# Side-chain replacements in a minibinder against FlgN

The target was the flagellar protein FlgN from Bacillaceae.

Target sequence: MKSEKLIDTLNKLLALHQSLHKLGTQKTEVIKKGDIEALSSILKDENKHVMAINKLEEERKQQVMRLVSGHAIKGDEPTLTDVIEGLSSEEADKLVSLRDQLYTQLEELKSINTLNQELVYSSLQFVNYSLDLLMPRTQNMNYNKPTNKGQAEPVKRSVFDSKA

Starting binder sequence: SDLTPAEKAEIMRRLREAEANLREAVRRYRAGEISFNDLIVALLGFIKAYRPVVDAVEPDYPVGSPEPPSPRLRRILREAREVAGLD

Here is the predicted structure of the unmutated complex.
């Protein structure tokens, strides 16, 4: 009863995070295929999810503050844990379950984002090698030049070799 | 192949433009000026421009494959990986 709006907001947040994870897995496949048009659709949907999540997080904060109003809290901002301590066993159990599910979804999102970052980095390294192969930098292609006489130091590729 | 010199020149122009865009996107991403998603867009833009060059040179090569099919490309990748082995 007291926490019904908060439970509803958390259910919506959970659904949006699950959908955002699905977009993350679709992004992986689109990057592998090089399908820029499909990527554009995924990024548009991703932005809508982030905007909806931000709005719901503001609502959640207000709902938490209303539920703990007038009670002592630990620290400068009330938490979901503070709300749980003031609720009936049944309402508290539901909120704990939703919190745990959201935590799991956040870990899943971190994992898929890391995977996509690693994929992009690998693709950039491949692109760099391909550019040096396909685009001549001199009048002649240098792939049989005797200037590489026992010294295995190729021309620096500064865009993808980022020591600077 | 069936490509005219004008068609080849246009393909190479688009590839050079896409390369420049990708290099700038990498620089800006490392500087914190653009998002990761912006970098992905530039990367896929380059891959799209790259496809016709591969088709003209080595049409059976699967663009986007993690390993190149030709021994020449494999050797070049190994040499460049050794240079880029800063990770």
């Amino acid at each position: 009863m007291k926490s019904e709006k908060l439970i509803d907001t958390l259910n919506k947040l959970l659904a949006l995070h699950q959908s955002l994870h699905k977009l993350g897995t679709q992004k992986t496949e689109v990057i592998k295929k090089g399908d820029i048009e499909a990527l554009s659709s995924i990024l548009k949907d991703e932005n809508k999810h982030v905007m909806a999540i931000n709005k719901l997080e503001e609502e959640r904060k207000q709902q938490v503050m209303r539920l703990v109003s007038g009670h002592a809290i630990k620290g400068d901002e009330p938490t979901l844990t503070d709300v749980i301590e003031g609720l009936s066993s049944e309402e508290a159990d539901k909120l704990v379950s939703l919190r745990d599910q959201l935590y799991t979804q956040l870990e899943e999102l971190k994992s898929i984002n890391t995977l996509n970052q690693e994929l992009v980095y690998s693709s950039l390294q491949f692109v760099n090698y391909s550019l040096d192969l396909l685009m001549p930098r001199t009048q002649n292609m240098n792939y049989n030049k005797p200037t590489n006489k026992g010294q295995a130091e190729p021309v620096k590729r500064s865009v993808f070799d980022s020591k600077a | 192949s069936d490509l005219t010199p004008a068609e080849k020149a246009e393909i190479m122009r688009r590839l050079r433009e896409a390369e420049a865009n990708l290099r700038e996107a990498v620089r800006r991403y490392r500087a914190g000026e653009i998002s990761f998603n912006d970098l992905i867009v530039a990367l896929l833009g380059f891959i799209k421009a790259y496809r016709p060059v591969v088709d003209a040179v080595e049409p059976d090569y699967p663009v986007g494959s993690p390993e190149p099919p030709s021994p020449r490309l494999r050797r070049i990748l190994r040499e460049a990986r050794e240079v880029a082995g800063l990770d």

All structures and binding effects described here were computed from models of the complex, and none was measured.

## Step 1: R23->W and N37->F

Carrying R23->W and N37->F, the binder was predicted to attach less firmly. Binder R23, in helix 1, had sat near the like charge of target R137. Binder N37, in helix 2, had hydrogen-bonded to target K27 and E46, which phenylalanine cannot do. That loss may have outweighed any relief of repulsion, but the variant had no reliable pose to inspect. The starting design remained the current lead.

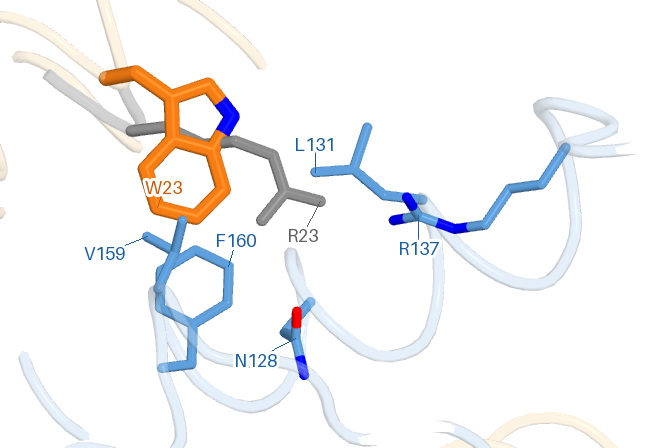
R23->W overlaid on the earlier pose near target L131 and R137, with the old side chain gray, the new one orange and target residues blue. The close-ups each come from a single predicted structure, whose polar contacts are dashed; a bond that most other predictions lack is treated as absent in the text.

## Step 2: R23->K and L43->R

When R23->K and L43->R were applied, predicted binding went down. Lysine preserved the positive charge at binder position 23, while arginine put a charge where helix 2 had rested on target V120 and S123. Burying it would probably be costly, although the model could not place this variant with confidence. Neither replacement was kept.

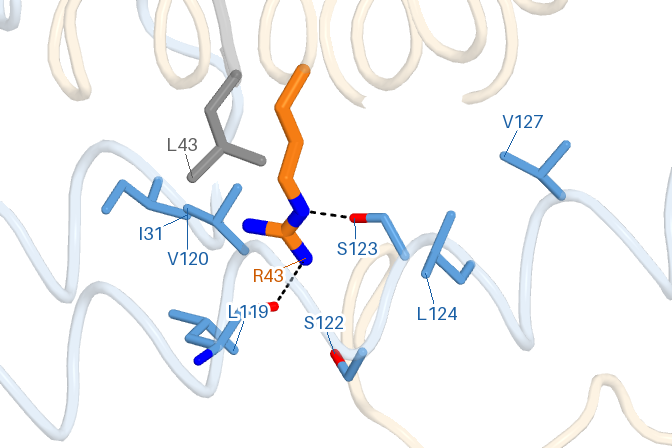
L43->R among target V120, S123 and V127.

## Step 3: N37->Q and I76->F

N37->Q with I76->F seemed to diminish modelled affinity and was dropped. No dependable pose emerged. Glutamine retains the amide of binder N37, but its extra length may have misaligned the bonds to target K27 and E46. Binder I76, in helix 3, had no steady target contact, so a ring there might instead have disturbed the fold.

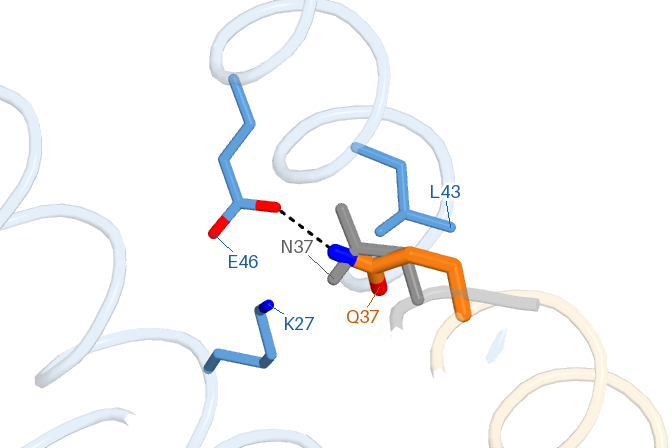
N37->Q beside target K27, L43 and E46.

## Step 4: L15->Q and L73->I

Within the binder, L15->Q and L73->I decreased predicted affinity and left the pose uncertain. Neither leucine had touched the target consistently, so contacts did not explain the result. A polar group in helix 1 or a beta-branched side chain in helix 3 may have unsettled the binder's own packing. The current lead stood.

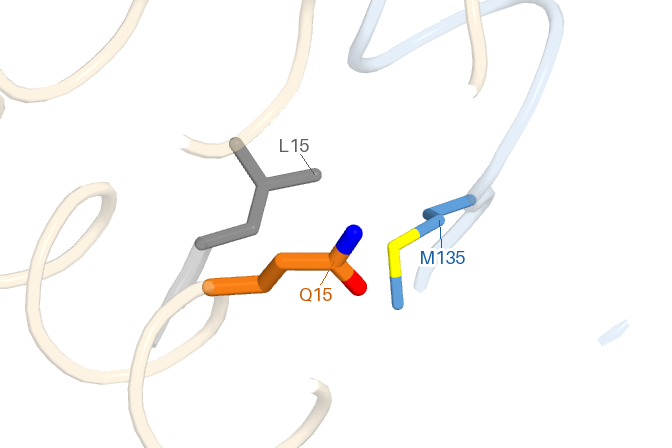
L15->Q near target M135.

## Step 5: K48->R and S65->P

K48->R and S65->P left the design a much stronger binder in the prediction, and it became the current lead. In helix 2, binder K48 had only grazed target I36, whereas R48 formed a salt bridge with target E37. In the binder's loop, S65 had brushed target F126, whereas P65 packed against target S123.

The pose shifted, and binder Y29 gained a hydrogen bond to target Y121. Arginine's reach and proline's stiffening of the loop could both have helped, but their shares could not be separated.

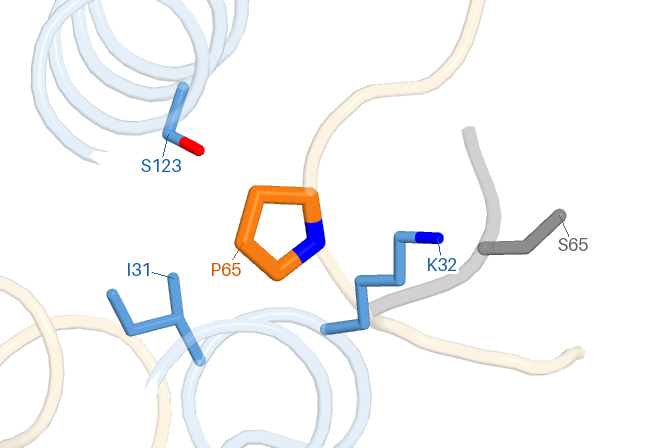
S65->P near target I31, K32 and S123, with the old binder overlaid on the new pose.

## Step 6: R23->S and R81->N

Incorporating R23->S and R81->N reduced predicted affinity, so both were discarded. Binder R23 had now been lying against target M141, which the short serine scarcely reached. In helix 3, N81 kept the arginine's contact with target L134 and added L133. However, the pose moved, undoing the binder's Y29 hydrogen bond and P65 packing, which may explain the decline.

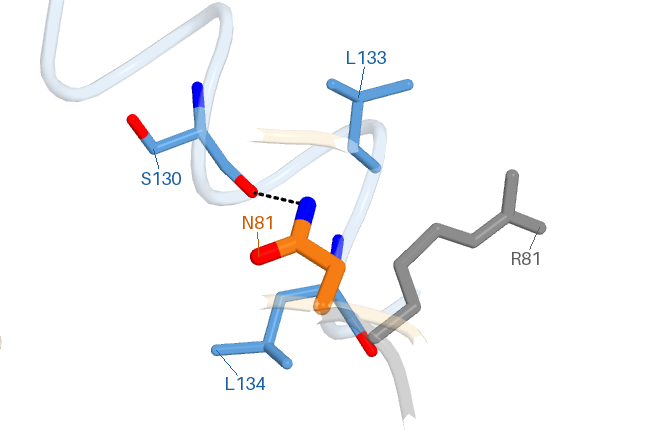
R81->N near target S130, L133 and L134.

## Step 7: F46->W and R74->E

Carrying F46->W and R74->E, the binder was expected to attach more firmly, and this variant became the current lead. Binder F46, in helix 2, had covered target V127 and L131. The larger tryptophan held both and extended to F126 and S130. Binder position 74 packed on target L133 before and after its charge reversal.

Broader coverage of a largely hydrophobic surface was a plausible, though unisolated, cause. The gain came even as binder Y29 and Y50 lost hydrogen bonds to target Y121 and S130, respectively.

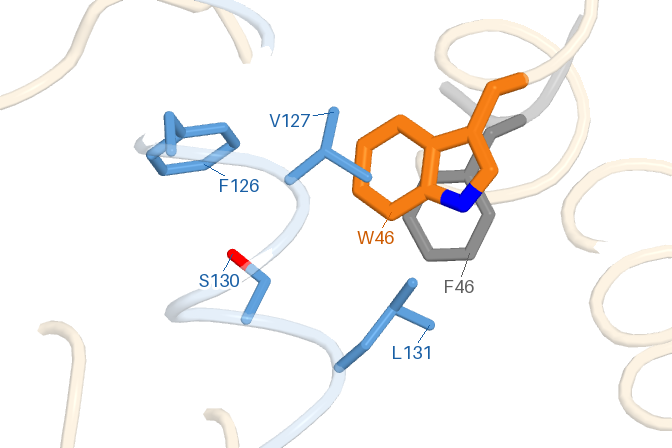
F46->W against target F126, V127, S130 and L131.

## Step 8: R16->L and R81->L

With R16->L and R81->L applied, computed binding went down sharply. Binder R16 had packed on target M135, which leucine hardly touched, and binder position 81 traded target P136 for L134. The pose shifted, and binder L15, Y50 and V53 lost their packing on target M135, S130 and L134, respectively. Arginine's long aliphatic stem may have provided reach that leucine lacked, and both arginines stayed.

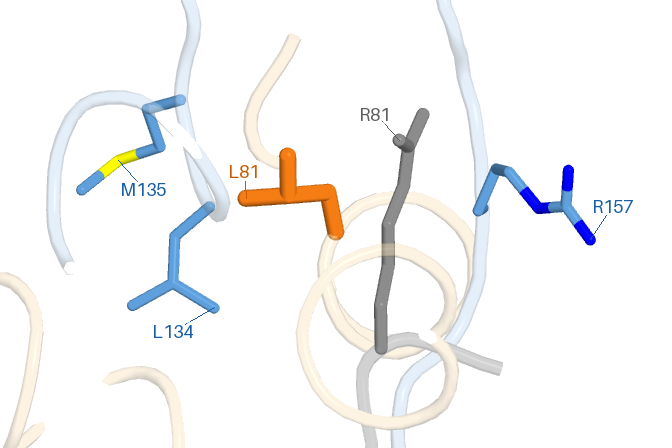
R81->L near target L134, M135 and R157.

## Step 9: Y29->L and D87->T

Y29->L with D87->T seemed to diminish predicted affinity greatly and was set aside. Local contacts explained little: binder position 29 went from skimming target A164 to skimming Y121, and the terminal position 87 had no steady contact either way. Elsewhere, binder F36 exchanged target N116 for Y121, while binder V26 and R48 lost target L124 and I36, suggesting an indirect effect.

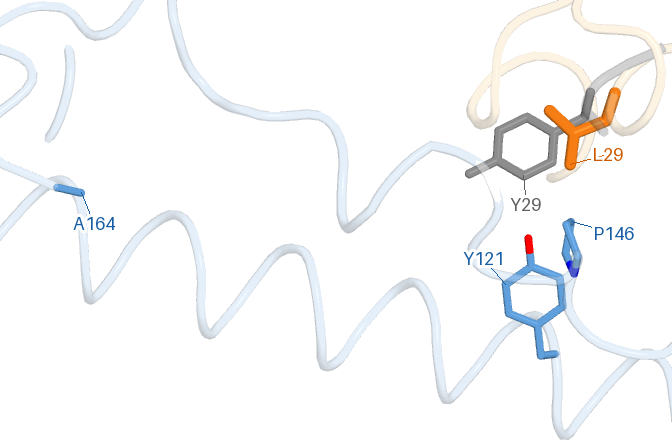
Y29->L near target Y121, P146 and A164.

## Step 10: E67->K and L77->Q

Within the binder, E67->K and L77->Q greatly decreased modelled affinity and were rejected. Binder E67, in the loop, had leaned on target F126, but lysine found no steady partner. Binder L77 had seated helix 3 on target S130, L133 and L134. In a different pose, Q77 merely brushed target S122 and Q125. A polar amide was probably a poor match for the two target leucines.

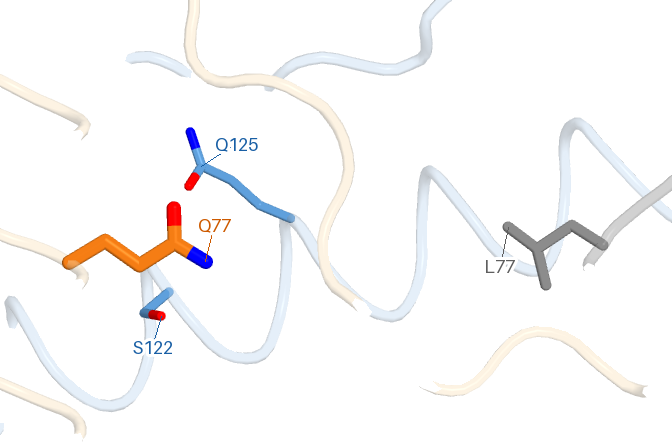
L77->Q near target S122 and Q125, with the old binder overlaid on the new pose.

## Step 11: R30->I and R78->K

R30->I and R78->K left the design about an equally good binder by prediction, so the current lead was retained. Binder I30 reached target Y143, where arginine had made no steady contact, and binder K78 sat more closely on target L133. Binder R23 and L86 also gained packing, on target Q139 and M135, but binder R48 and Y50 lost theirs on target I36 and S130. The gains and losses apparently cancelled.

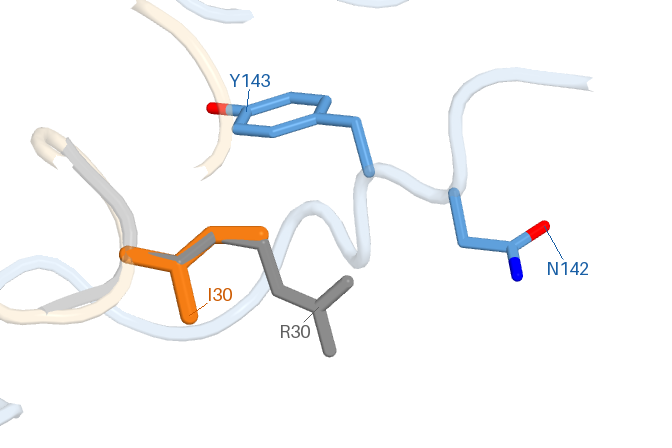
R30->I beside target N142 and Y143.

## Step 12: M12->L and Y50->W

Incorporating M12->L and Y50->W reduced expected affinity by a large margin, and neither was adopted. Binder position 12 lost only a faint contact with target M135. Binder Y50, in helix 2, had spanned target F126, S130 and L134, while tryptophan kept just L134. The larger ring may not have fitted there, even though the same residue sat well one turn away at position 46.

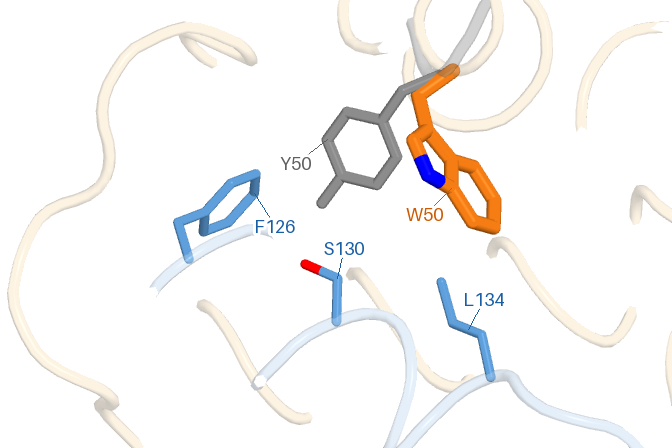
Y50->W near target F126, S130 and L134.

## Step 13: L44->K and P69->N

Carrying L44->K and P69->N, the binder was predicted to attach far less firmly, with no trustworthy pose. Binder L44 had nestled among target I31, G34, I36 and L39, a nonpolar site unlikely to welcome a charge. Binder P69 had rested on target Y129, and asparagine gave up both its ring and its backbone rigidity. Either could have done the damage, and the current lead stood.

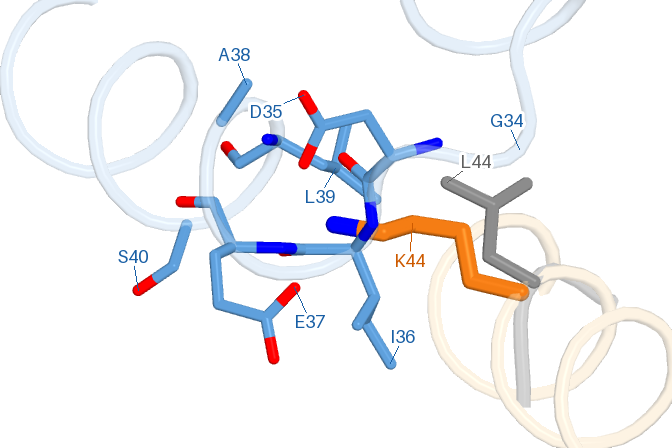
L44->K overlaid on the earlier pose beside target G34, I36 and L39.

## Step 14: R16->Y and P69->I

When R16->Y and P69->I were applied, predicted binding went down, and the pair was dropped. Binder Y16 still packed on target M135, and binder I69 added target F126 to its contact with Y129. Binder E74 gained a hydrogen bond to target Y129 but left L133. Binder L73 also came off target Y129, and binder R51 lost its bond to the backbone of target K33. Removing proline may have changed how the loop positioned helix 3.

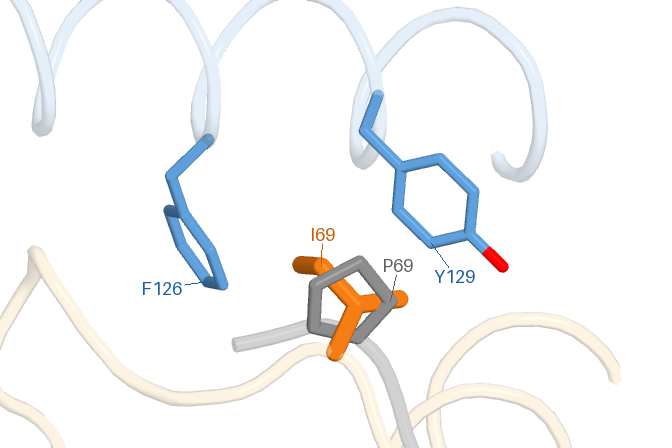
P69->I against target F126 and Y129.

## Step 15: E19->Y and W46->F

E19->Y with W46->F seemed to diminish computed affinity, so the current lead was unchanged. Binder position 19 packed on target L131 either way, while the return to F46 surrendered target F126 and S130. Binder Y50 regained its hydrogen bond to target S130, binder R81 bonded to the backbone of target L133, and binder P65 met target K32, yet these did not compensate. This supported a role for W46, although Y19 might have contributed to the decline.

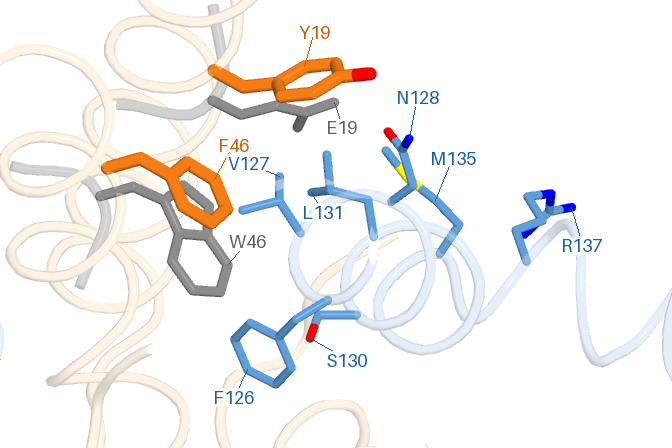
W46->F and E19->Y along target F126, V127, S130 and L131.

## Step 16: L15->Y and L44->M

Within the binder, L15->Y and L44->M markedly decreased predicted affinity and were not kept. No convincing pose was found. Binder L15 had by now been packing on target M135, where tyrosine may have been too bulky. Methionine kept binder position 44 nonpolar, so the site around target I31, I36 and L39 may need leucine's branched shape as well as its hydrophobicity.

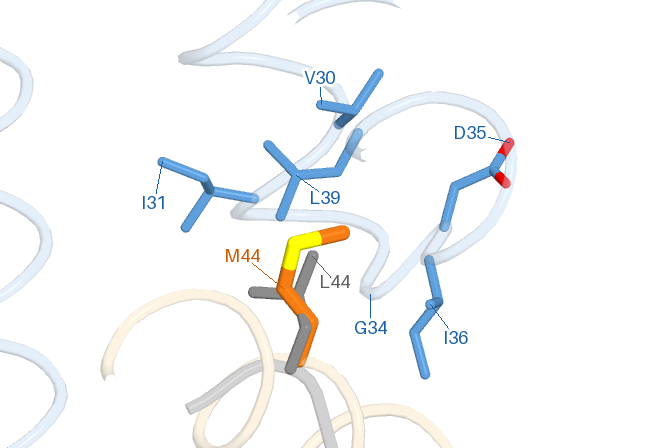
L44->M among target I31, G34, I36 and L39.

## Step 17: E67->M and E74->Q

E67->M and E74->Q left the design a far weaker binder in the model, and both were discarded. Binder M67 only skimmed target F126, and binder Q74 drifted off target L133. Binder P69 picked up target F126, and binder R30 bonded to the backbone of target N144. However, binder L15, L39 and W46 lost target M135, V120 and L131, respectively. The contacts did not reveal why removing two negative charges had such distant effects.

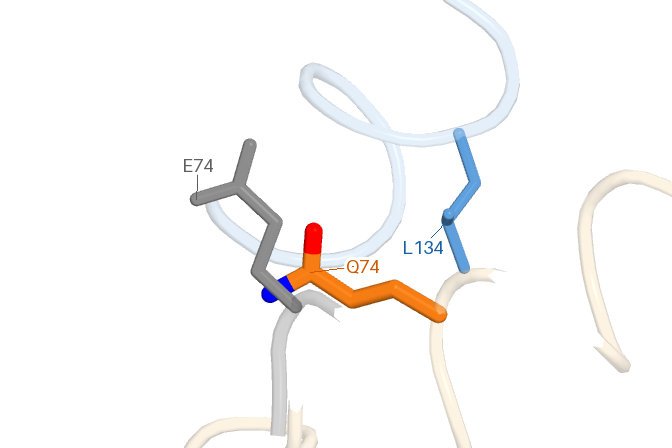
E74->Q near target L134.

## Step 18: L22->F and L73->A

Incorporating L22->F and L73->A steeply reduced predicted affinity and left no credible pose, so the current lead stayed. Binder L22 had fitted against target L124, V127 and F160, where phenylalanine may have caused crowding. Binder L73 had packed on target Y129, which alanine was probably too short to reach.

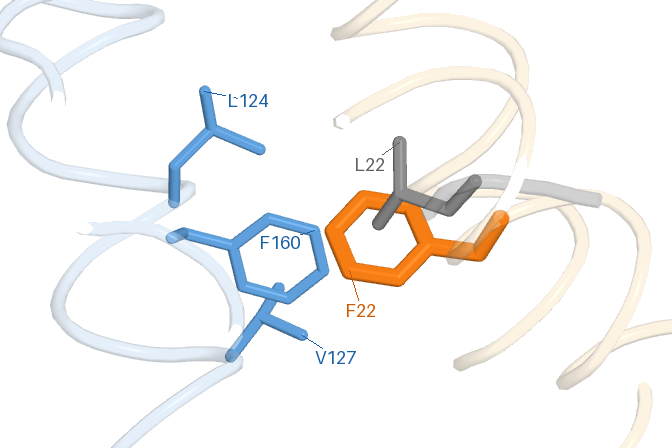
L22->F overlaid on the earlier pose near target L124, V127 and F160.

## The resulting design

The best design came from step 7 and carried F46->W, K48->R, S65->P and R74->E. It was predicted to bind far better than the starting design, with a confidently modelled interface.

Final binder sequence: SDLTPAEKAEIMRRLREAEANLREAVRRYRAGEISFNDLIVALLGWIRAYRPVVDAVEPDYPVGPPEPPSPRLERILREAREVAGLD

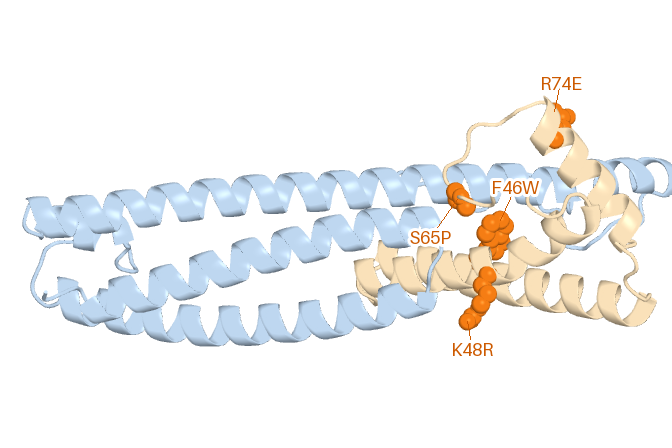
The whole final complex, with the target pale blue, the binder pale orange and the side chains that differ from the start as orange spheres.

## What FlgN wants from a binder

The predictions favored close, mostly nonpolar packing along the target helix from V120 to L134. Binder helix 2 carried much of it, with F36, L39, I40 and L43 on target V120, and the aromatic W46 and Y50 together spanning target F126 to L134. The same binder helix fitted L44 against target I31, I36 and L39, and supplied hydrogen bonds from N37 to target K27 and E46 and from R51 to the backbone of target K33. Binder R48 ended up packing on target I36, so its earlier salt bridge was not a lasting feature.

On the flanks, the models favored leucines at binder positions 15, 22, 73 and 77, long arginines at 16 and 81, and glutamates at 67 and 74. Binder prolines 65 and 69 held the loop against target S123 and Y129.

The predictions argued against charged or polar side chains at binder positions 43, 44 and 77, larger rings at 22 and 50, and replacing N37 or P69. Even conservative swaps appeared in poorly rated variants, and new peripheral contacts did not pay when central packing was lost. Because every step combined two replacements, each single-position preference remains an inference.